Mutational series of a nanobody against rat glutathione S-transferase alpha-5

The target is the C-terminal domain of glutathione S-transferase alpha-5 from Rattus norvegicus.

Target sequence: DMKERALIDMYAEGVADLELMVLYYPYMPPGEKEASLAKIKDKARNRYFPAYEKVLKSHGQDYLVGNKLSRADVSLVELLYHVEEMDPGIVDNFPLLKALRTRVSNLPTVKKFLQPGSQRKPF

Starting nanobody, numbered sequentially rather than by an antibody scheme: EVQLVESGGGLVQPGRSLTLSCAASGFTFRGAFAGWYRQAPGKQRELVAAIYRRNTLPADSVKGRFTISRDNAKNSIYLQMNSLRPEDTALYYCAAAGYGPRDFQYWGQGTQVTVSS

Here is the predicted structure of the unmutated complex.
């Protein structure tokens, strides 16, 4: 309902904040890429991923909001894949996020975007 | 069929402003990763500014002078260009990534911006 919709919007916007840096990264001038990459890794490891892990831990449910799939979950899973390409193994530090990624990736409605050979290209 | 159509380019004097527009059909900018590129003669195409949801990120070379925005009702993105310089002279392209892919897969034809006395 409205409270759940507000939480979904809030979580999706938090994901988008970091995701924009990730999506922009390959287009940065060469002299700025190293610093940007370091910033992305640091934000993911120390700010964003811990925050979403805490959300999942706080209610113990399978998804971020309302115990059902929302666009916030799909967005977060996409971010997890993108950041792990930049920092292999980082998601292993967040077991609830890792479980969410597996759960969402196996859903038929999402699976086609996450298959090998999809247009989800490395940076 | 996806079409991105740019408009608003032209010849302007240094220090002046222009607003570029890009209208989409067959594609929705809401929630998409989209941006403006430019290509000057003899140079590689470079991303000038990008937008994703409510977040925007201009390239450092135009930070403080150019602002990207989106109007979901008109299904359009814009590039407000202030304090234009001769080095901003380029063909400006609108580009967008669809749901799923990370790379820009849809491109407009471009609109020329020329900054000259």
């Amino acid at each position: 309902d409205m409270k759940e919709r507000a939480l979904i919007d809030m979580y999706a916007e938090g994901v988008a904040d970091l995701e924009l840096m990730v999506l922009y990264y390959p287009y940065m001038p060469p002299g700025e890429k190293e610093a940007s990459l370091a910033k992305i890794k640091d934000k993911a490891r120390n700010r964003y991923f811990p925050a979403y892990e805490k959300v999942l831990k706080s209610h113990g449910q399978d998804y971020l909001v309302g115990n059902k799939l929302s666009r916030a979950d799909v967005s977060l899973v996409e971010l997890l894949y993108h950041v792990e390409e930049m920092d292999p193994g980082i998601v292993d530090n967040f077991p609830l996020l890792k479980a969410l990624r597996t759960r969402v990736s196996n859903l038929p409605t999402v699976k086609k975007f996450l298959q090998p050979g999809s247009q989800r290209k490395p940076f | 069929e996806v079409q991105l159509v740019e408009s608003g380019g032209g010849l302007v004097q240094p220090g002046r402003s222009l607003t570029l527009s890009c209208a989409a059909s067959g594609f929705t900018f809401r929630g998409a990763f989209a941006g403006w590129y430019r290509q000057a003669p003899g140079k590689q195409r470079e991303l000038v500014a990008a937008i994703y949801r409510r977040n925007t990120l201009p390239a450092d070379s135009v930070k403080g002078r150019f602002t990207i925005s989106r109007d979901n009702a008109k299904n359009s993105i814009y590039l407000q260009m202030n304090s234009l310089r001769p080095e901003d002279t380029a063909l400006y392209y609108c580009a967008a990534a669809g749901y799923g892919p990370r790379d820009f897969q849809y491109w407009g034809q471009g609109t020329q911006v020329t900054v000259s006395s």

All structures and effects described here are computed predictions, and no binding has been measured.

Step 1 introduces R54S/R102K, and predicted affinity for the target increases relative to the starting design. In CDR2, Arg54 forms a salt bridge with target Glu13, which Ser54 replaces with a hydrogen bond. In CDR3, Lys102 keeps the salt bridge to target Glu85 and adds a backbone hydrogen bond to Tyr27, but gives up the arginine's contacts with Leu23, His82, Lys121 and Phe123. Binder Tyr99 gains packing against target Glu78, Leu114 and Arg120. Neither mutation can be credited alone, and both are carried forward in the working design.

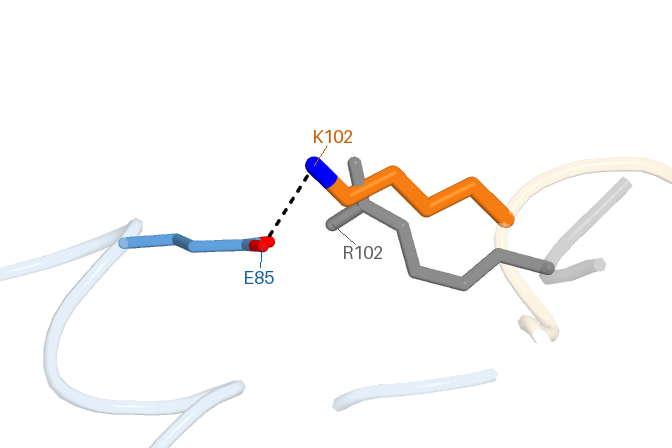
R102K near target Glu85, with the old binder laid onto the new pose (old side chain gray, new side chain orange, target residues blue). Here and below, any dashes link polar atoms that lie close in one sampled model; the text goes by what most predictions agree on, which may be fewer bonds.

With F33T in step 2, modelled binding gets worse. Phe33 of CDR1 lies against target Leu20, Leu23 and Tyr27, a hydrophobic patch on one face of a helix. The variant cannot be placed reliably on the target, but a small, polar threonine probably covers this patch less well than an aromatic ring does. Phe33 is retained.

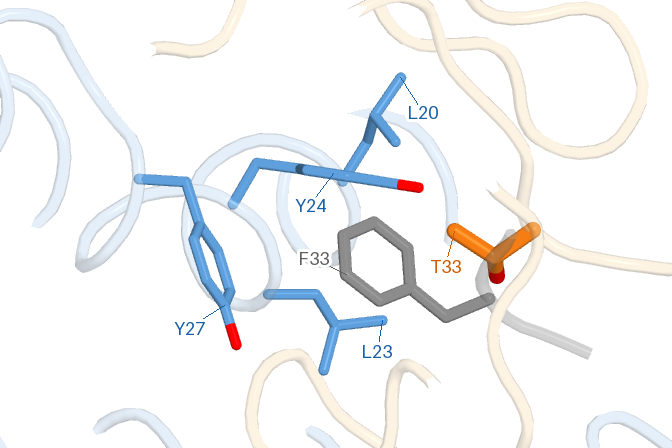
F33T with target Leu20, Leu23, Tyr24 and Tyr27.

In the R53T/Y99L variant of step 3, the interaction is predicted to be weaker than in the working design. Binder Arg53 touches target Ala16 and sits near the like charge of Arg71. Binder Tyr99 contacts target Glu78, Phe113, Leu114, Gln119 and Arg120, with a main-chain hydrogen bond to Ser118. Losing the broad ring may outweigh any relief of charge repulsion, although the variant has no dependable pose to show this. Neither mutation is kept.

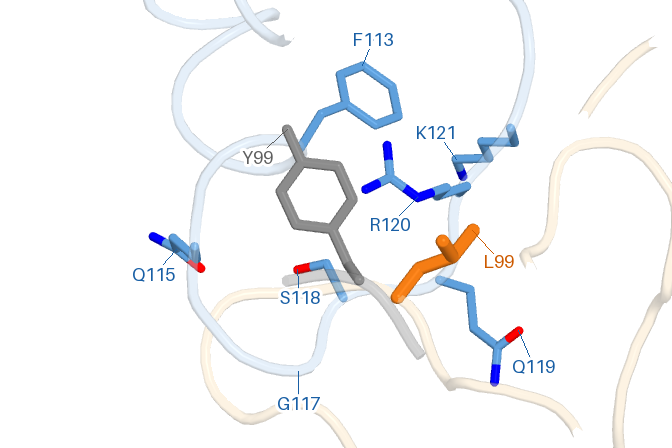
Y99L laid onto the earlier design's pose, with target residues including Phe113, Ser118, Gln119 and Arg120.

Step 4, F27L, seems to hurt predicted binding. The binder's Phe27, in CDR1, rests against target Gln119, and the placement of the leucine variant is uncertain. A phenylalanine here often supports the CDR1 loop itself, so the cost could reflect loop shape as well as direct contact. The working design is unchanged.

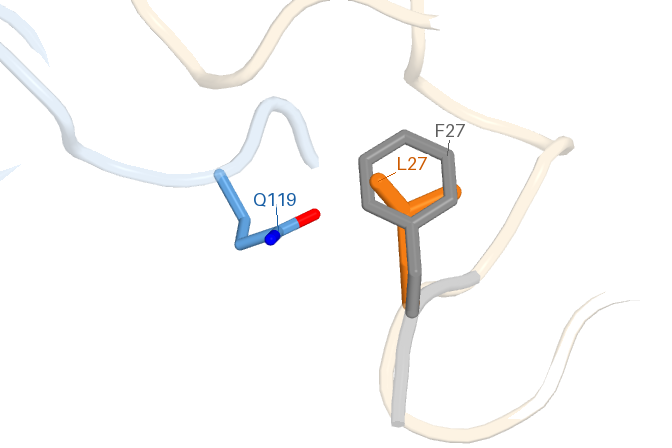
F27L laid onto the earlier design's pose, beside target Gln119.

Following N55A in step 5, computed affinity rises sharply over that of the working design. Asn55 of CDR2 hydrogen-bonds to target Glu13 and touches Ala16 and Asp17, whereas Ala55 sits against target Ala16 and Leu20. Binder Leu47 gains a backbone hydrogen bond to target Tyr24, while binder Tyr37, Ser54 and Tyr99 lose their contacts with target Tyr27, Glu13 and Phe113, respectively. The gain belongs to this single mutation, suggesting that a methyl group suits the edge of the hydrophobic patch better than an amide, which is costly to strip of water. Ala55 joins the working design.

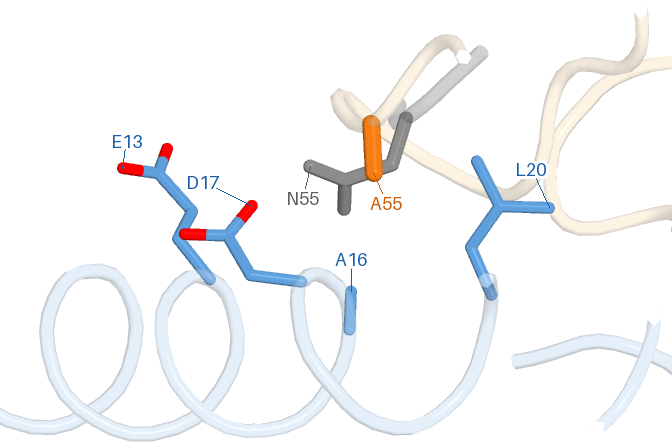
N55A with target Glu13, Ala16, Asp17 and Leu20.

With F33W/P101S in step 6, modelled binding gets much worse. Binder Trp33 keeps the phenylalanine's partners and also reaches target Tyr24, while Ser101 in CDR3 loses the proline's contact with target Leu23. Binder Lys102 gains packing against target His82, but the backbone hydrogen bond from binder Ala59 to target Tyr24 disappears. The larger indole may crowd the area around that tyrosine, although its effect cannot be separated from the serine's. Both mutations are dropped.

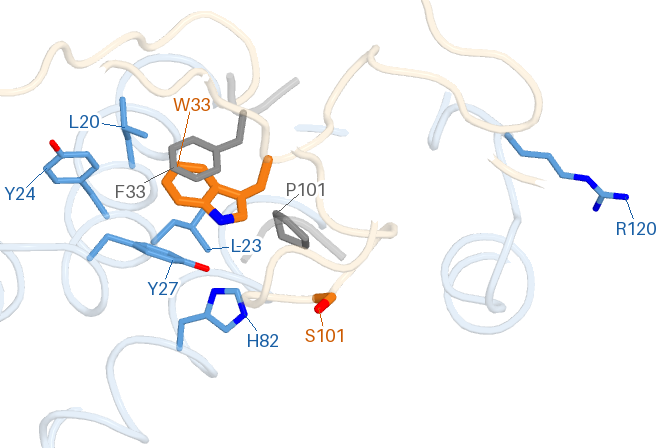
F33W/P101S with target Leu20, Leu23, Tyr24, Tyr27, His82 and Arg120.

In the A32Y/D103M variant of step 7, the predicted interaction is far weaker than in the working design. Ala32 of CDR1 has no consistent target contact, and Asp103 of CDR3 only grazes target Tyr27. These contacts do not explain the loss, and no trustworthy complex emerges for the variant. The bulkier side chains may disturb the binder's own loops, and neither is adopted.

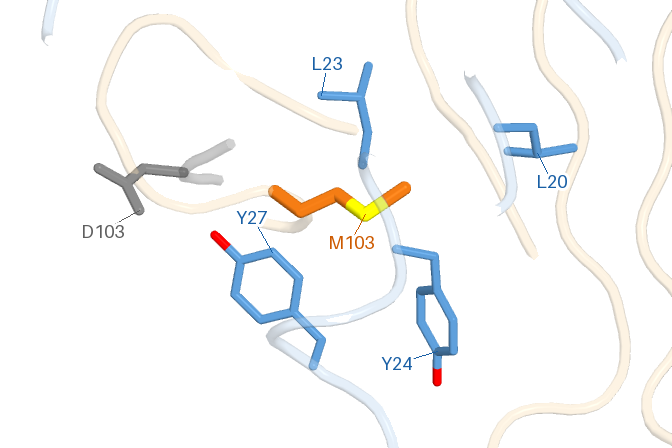
D103M with target Leu20, Leu23, Tyr24 and Tyr27.

Step 8, A34T, appears neutral for predicted binding. Neither alanine nor threonine at this CDR1 position engages the target steadily. Elsewhere, binder Leu57 gains contact with target Met21, and binder Pro101 loses contact with target Leu23. The site seems to tolerate a slightly larger residue without benefit, and Ala34 stays.

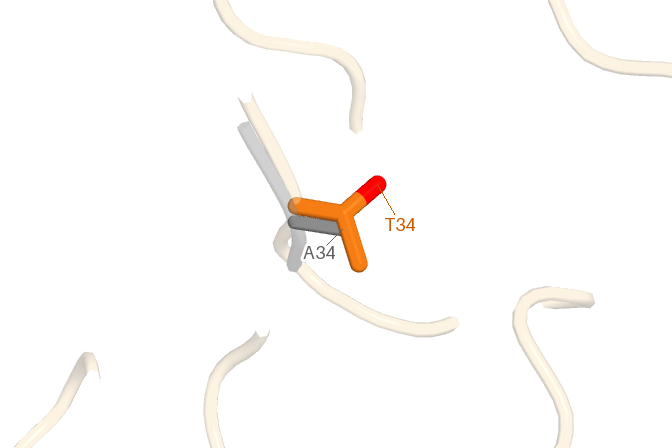
A34T, with no target residue close enough to be drawn.

Following Y52W/F104D in step 9, expected affinity falls steeply from that of the working design. Tyr52 of CDR2 spans target Ala16, Glu19, Leu20 and Leu23, and Phe104 of CDR3 lies against target Tyr27. The variant's binding geometry is unresolved. Tryptophan may fit the tyrosine's site poorly, and aspartate puts a charge where two aromatic side chains meet, so either could be responsible. The pair is discarded.

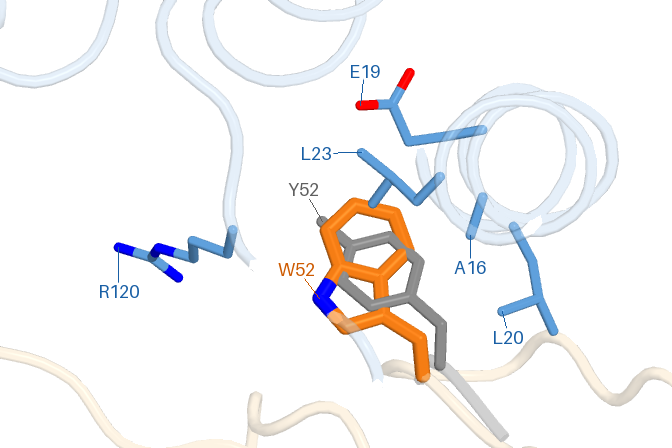
Y52W with target Ala16, Glu19, Leu20, Leu23 and Arg120.

With A50T/D103V in step 10, computed binding gets much worse. Ala50 of CDR2 sits against target Tyr24, where a branched threonine may lack room, though the variant cannot be positioned with confidence. As in step 7, a large loss accompanies a hydrophobic replacement of binder Asp103. That residue may matter more than its marginal contact with target Tyr27 implies, but neither step isolates it. The working design stands.

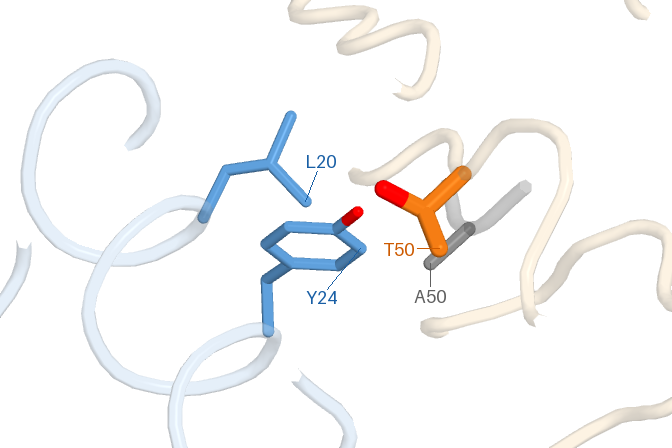
A50T with target Leu20 and Tyr24.

In the R53I/Y99W variant of step 11, the modelled interaction is far weaker than in the working design. Binder Ile53 keeps the arginine's contact with target Ala16 but loses Phe123, while Trp99 extends the tyrosine's packing from target Arg120 to Lys121 and Pro122. Binder Leu57 gains contact with target Met21, and binder Phe104 a backbone hydrogen bond to target Tyr27. In exchange, binder Leu47 loses its hydrogen bond to target Tyr24, and binder Pro101 its contact with target Leu23. This trade does not readily explain so large a drop. The variant is set aside.

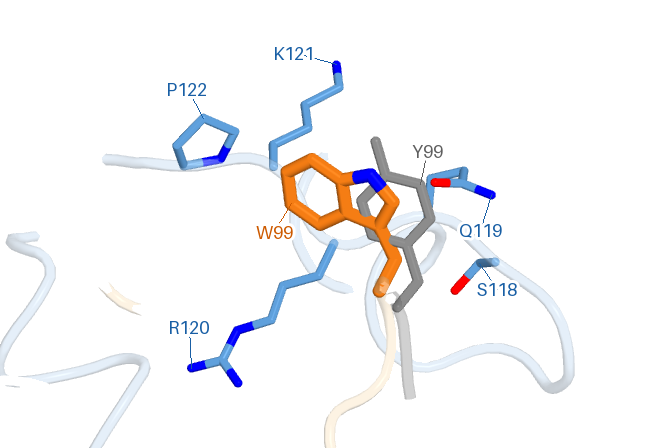
Y99W with target Ser118, Gln119, Arg120, Lys121 and Pro122.

Step 12, T56V/F104W, seems to hurt predicted binding severely. Thr56 of CDR2 only brushes target Leu20, and binder Phe104 meets target Tyr27; their replacements yield no reliable pose. Together with step 9, this suggests that position 104 may need the size of phenylalanine as well as its aromatic character, though a second mutation clouds each comparison. Neither change is retained.

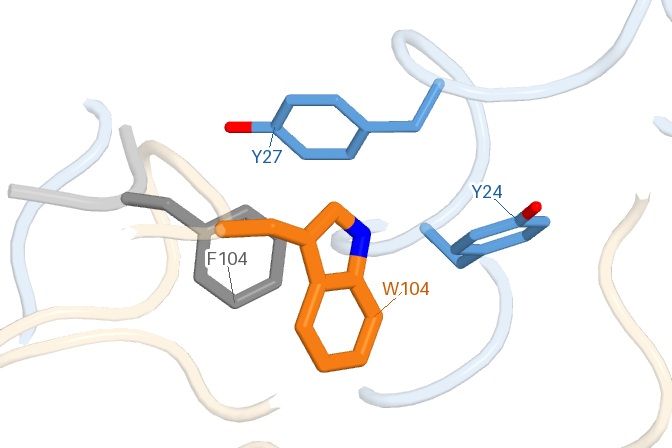
F104W with target Tyr24 and Tyr27.

Following Y52R/L57V in step 13, predicted affinity decreases greatly relative to the working design. Binder Tyr52 covers the largely nonpolar surface from target Ala16 to Leu23, and Leu57, also in CDR2, contacts target Leu20 and Tyr24. The new arrangement is uncertain, but arginine would bring charge onto this surface, and the shorter valine may not reach its partners. Both mutations are rejected.

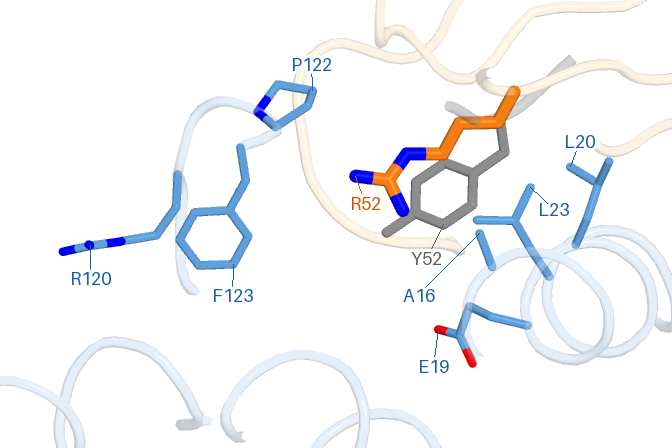
Y52R with target residues including Ala16, Glu19, Leu20 and Leu23.

With A32M in step 14, modelled binding gets much worse. Neither residue at this CDR1 position holds a steady target contact. Binder Pro101 loses contact with target Leu23, but that also happens in the neutral step 8, so the contacts leave the result unexplained. The outcomes with methionine here and tyrosine in step 7 are consistent with a site that has little room. Ala32 is kept.

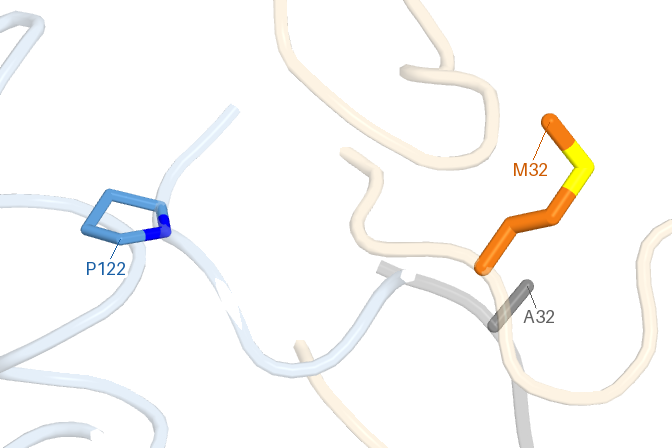
A32M with target Pro122.

In the R53Y/Y99Q variant of step 15, the interaction is predicted to be about as strong as in the working design. Binder Tyr53 keeps contact with target Ala16 but not Phe123, and binder Gln99 only skims target Arg120. Binder Ser54 gains hydrogen bonds to target Glu13 and binder Asp60 touches target Glu32, while binder Leu47 loses its hydrogen bond to target Tyr24. Arg53 and Tyr99 thus appear replaceable, and the losses in steps 3 and 11 may depend on the particular substitutes. The working design is left as it is.

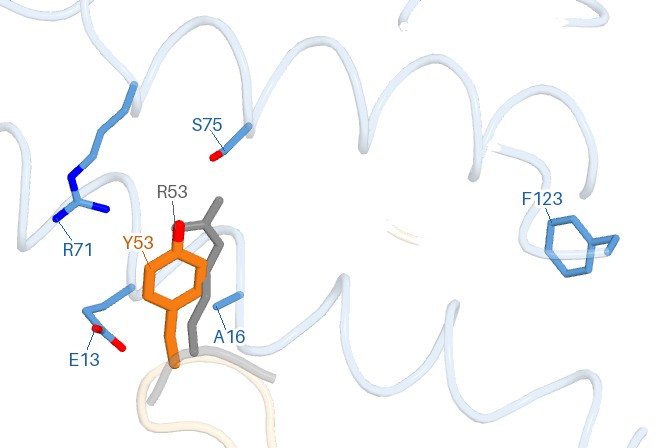
R53Y with target Glu13, Ala16, Arg71, Ser75 and Phe123.

Step 16, P101G/K102R, seems to help predicted binding greatly. In CDR3, Gly101 gives up the proline's contact with target Leu23. Lys102 of the working design makes only a backbone hydrogen bond to target Tyr27; Arg102 keeps it, packs against target Leu23 and His82, and forms a salt bridge with Glu85. Binder Leu57 also gains contact with target Met21, and binder Phe104 a backbone hydrogen bond to target Tyr27. Glycine may free the loop to seat the longer arginine, although their contributions are not separated. Both are carried forward.

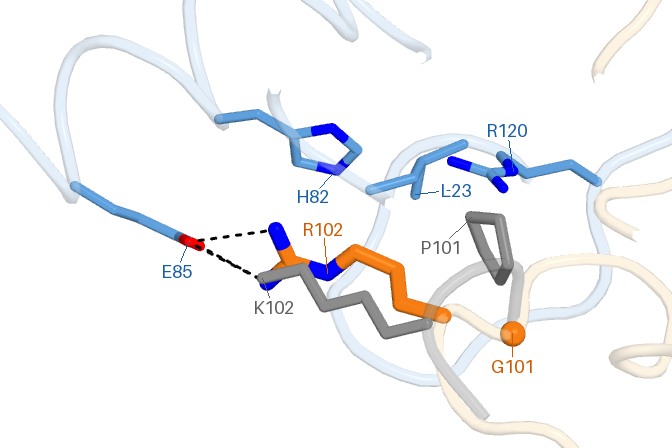
P101G/K102R with target Leu23, His82, Glu85 and Arg120.

The design from step 16 is the best overall, with a confidently modelled interface and far better predicted binding than the start. It carries R54S/N55A/P101G, with position 102 returned to arginine.

Final sequence: EVQLVESGGGLVQPGRSLTLSCAASGFTFRGAFAGWYRQAPGKQRELVAAIYRSATLPADSVKGRFTISRDNAKNSIYLQMNSLRPEDTALYYCAAAGYGGRDFQYWGQGTQVTVSS

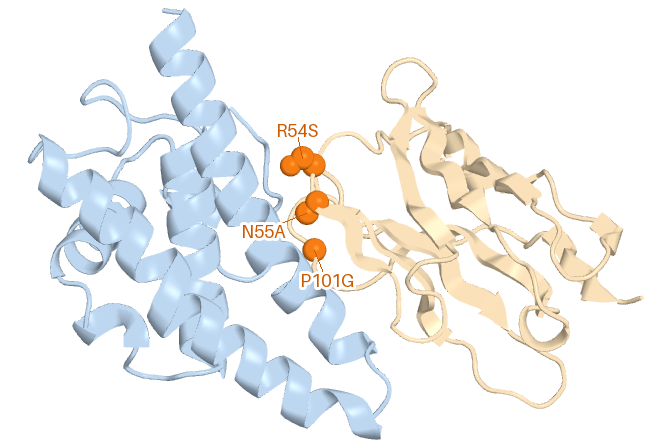
The whole final complex, with the target pale blue, the binder pale orange and the side chains that differ from the start as orange spheres.

The predictions favor a binder that covers the target's helical face formed by Ala16, Leu20, Met21, Leu23, Tyr24 and Tyr27 with closely fitted, mostly nonpolar side chains. On the binder, this means aromatic Phe33, Tyr52 and Phe104, aliphatic Leu57, and small Ala50 and Ala55, supported by framework Tyr37 and Leu47. Single mutations give the clearest evidence for Phe33 and Ala55. Backbone hydrogen bonds tie binder positions 47 and 59 to target Tyr24, and positions 102 and 104 to target Tyr27. Beside this patch, the favored CDR3 pairs a flexible Gly101 with an Arg102 that reaches target His82 and Glu85, while binder positions 34, 53 and 99 accept some substitutions.

The predictions disfavor bulk at binder position 32, threonine at 33, leucine at 27 and asparagine at 55. Less directly, paired mutations argue against tryptophan at 33, 52 or 104, charge at 52 or 104, beta-branched residues at 50 or 57, and hydrophobic replacements for Asp103. On this surface, a larger side chain that touches more of the target does not necessarily improve predicted binding.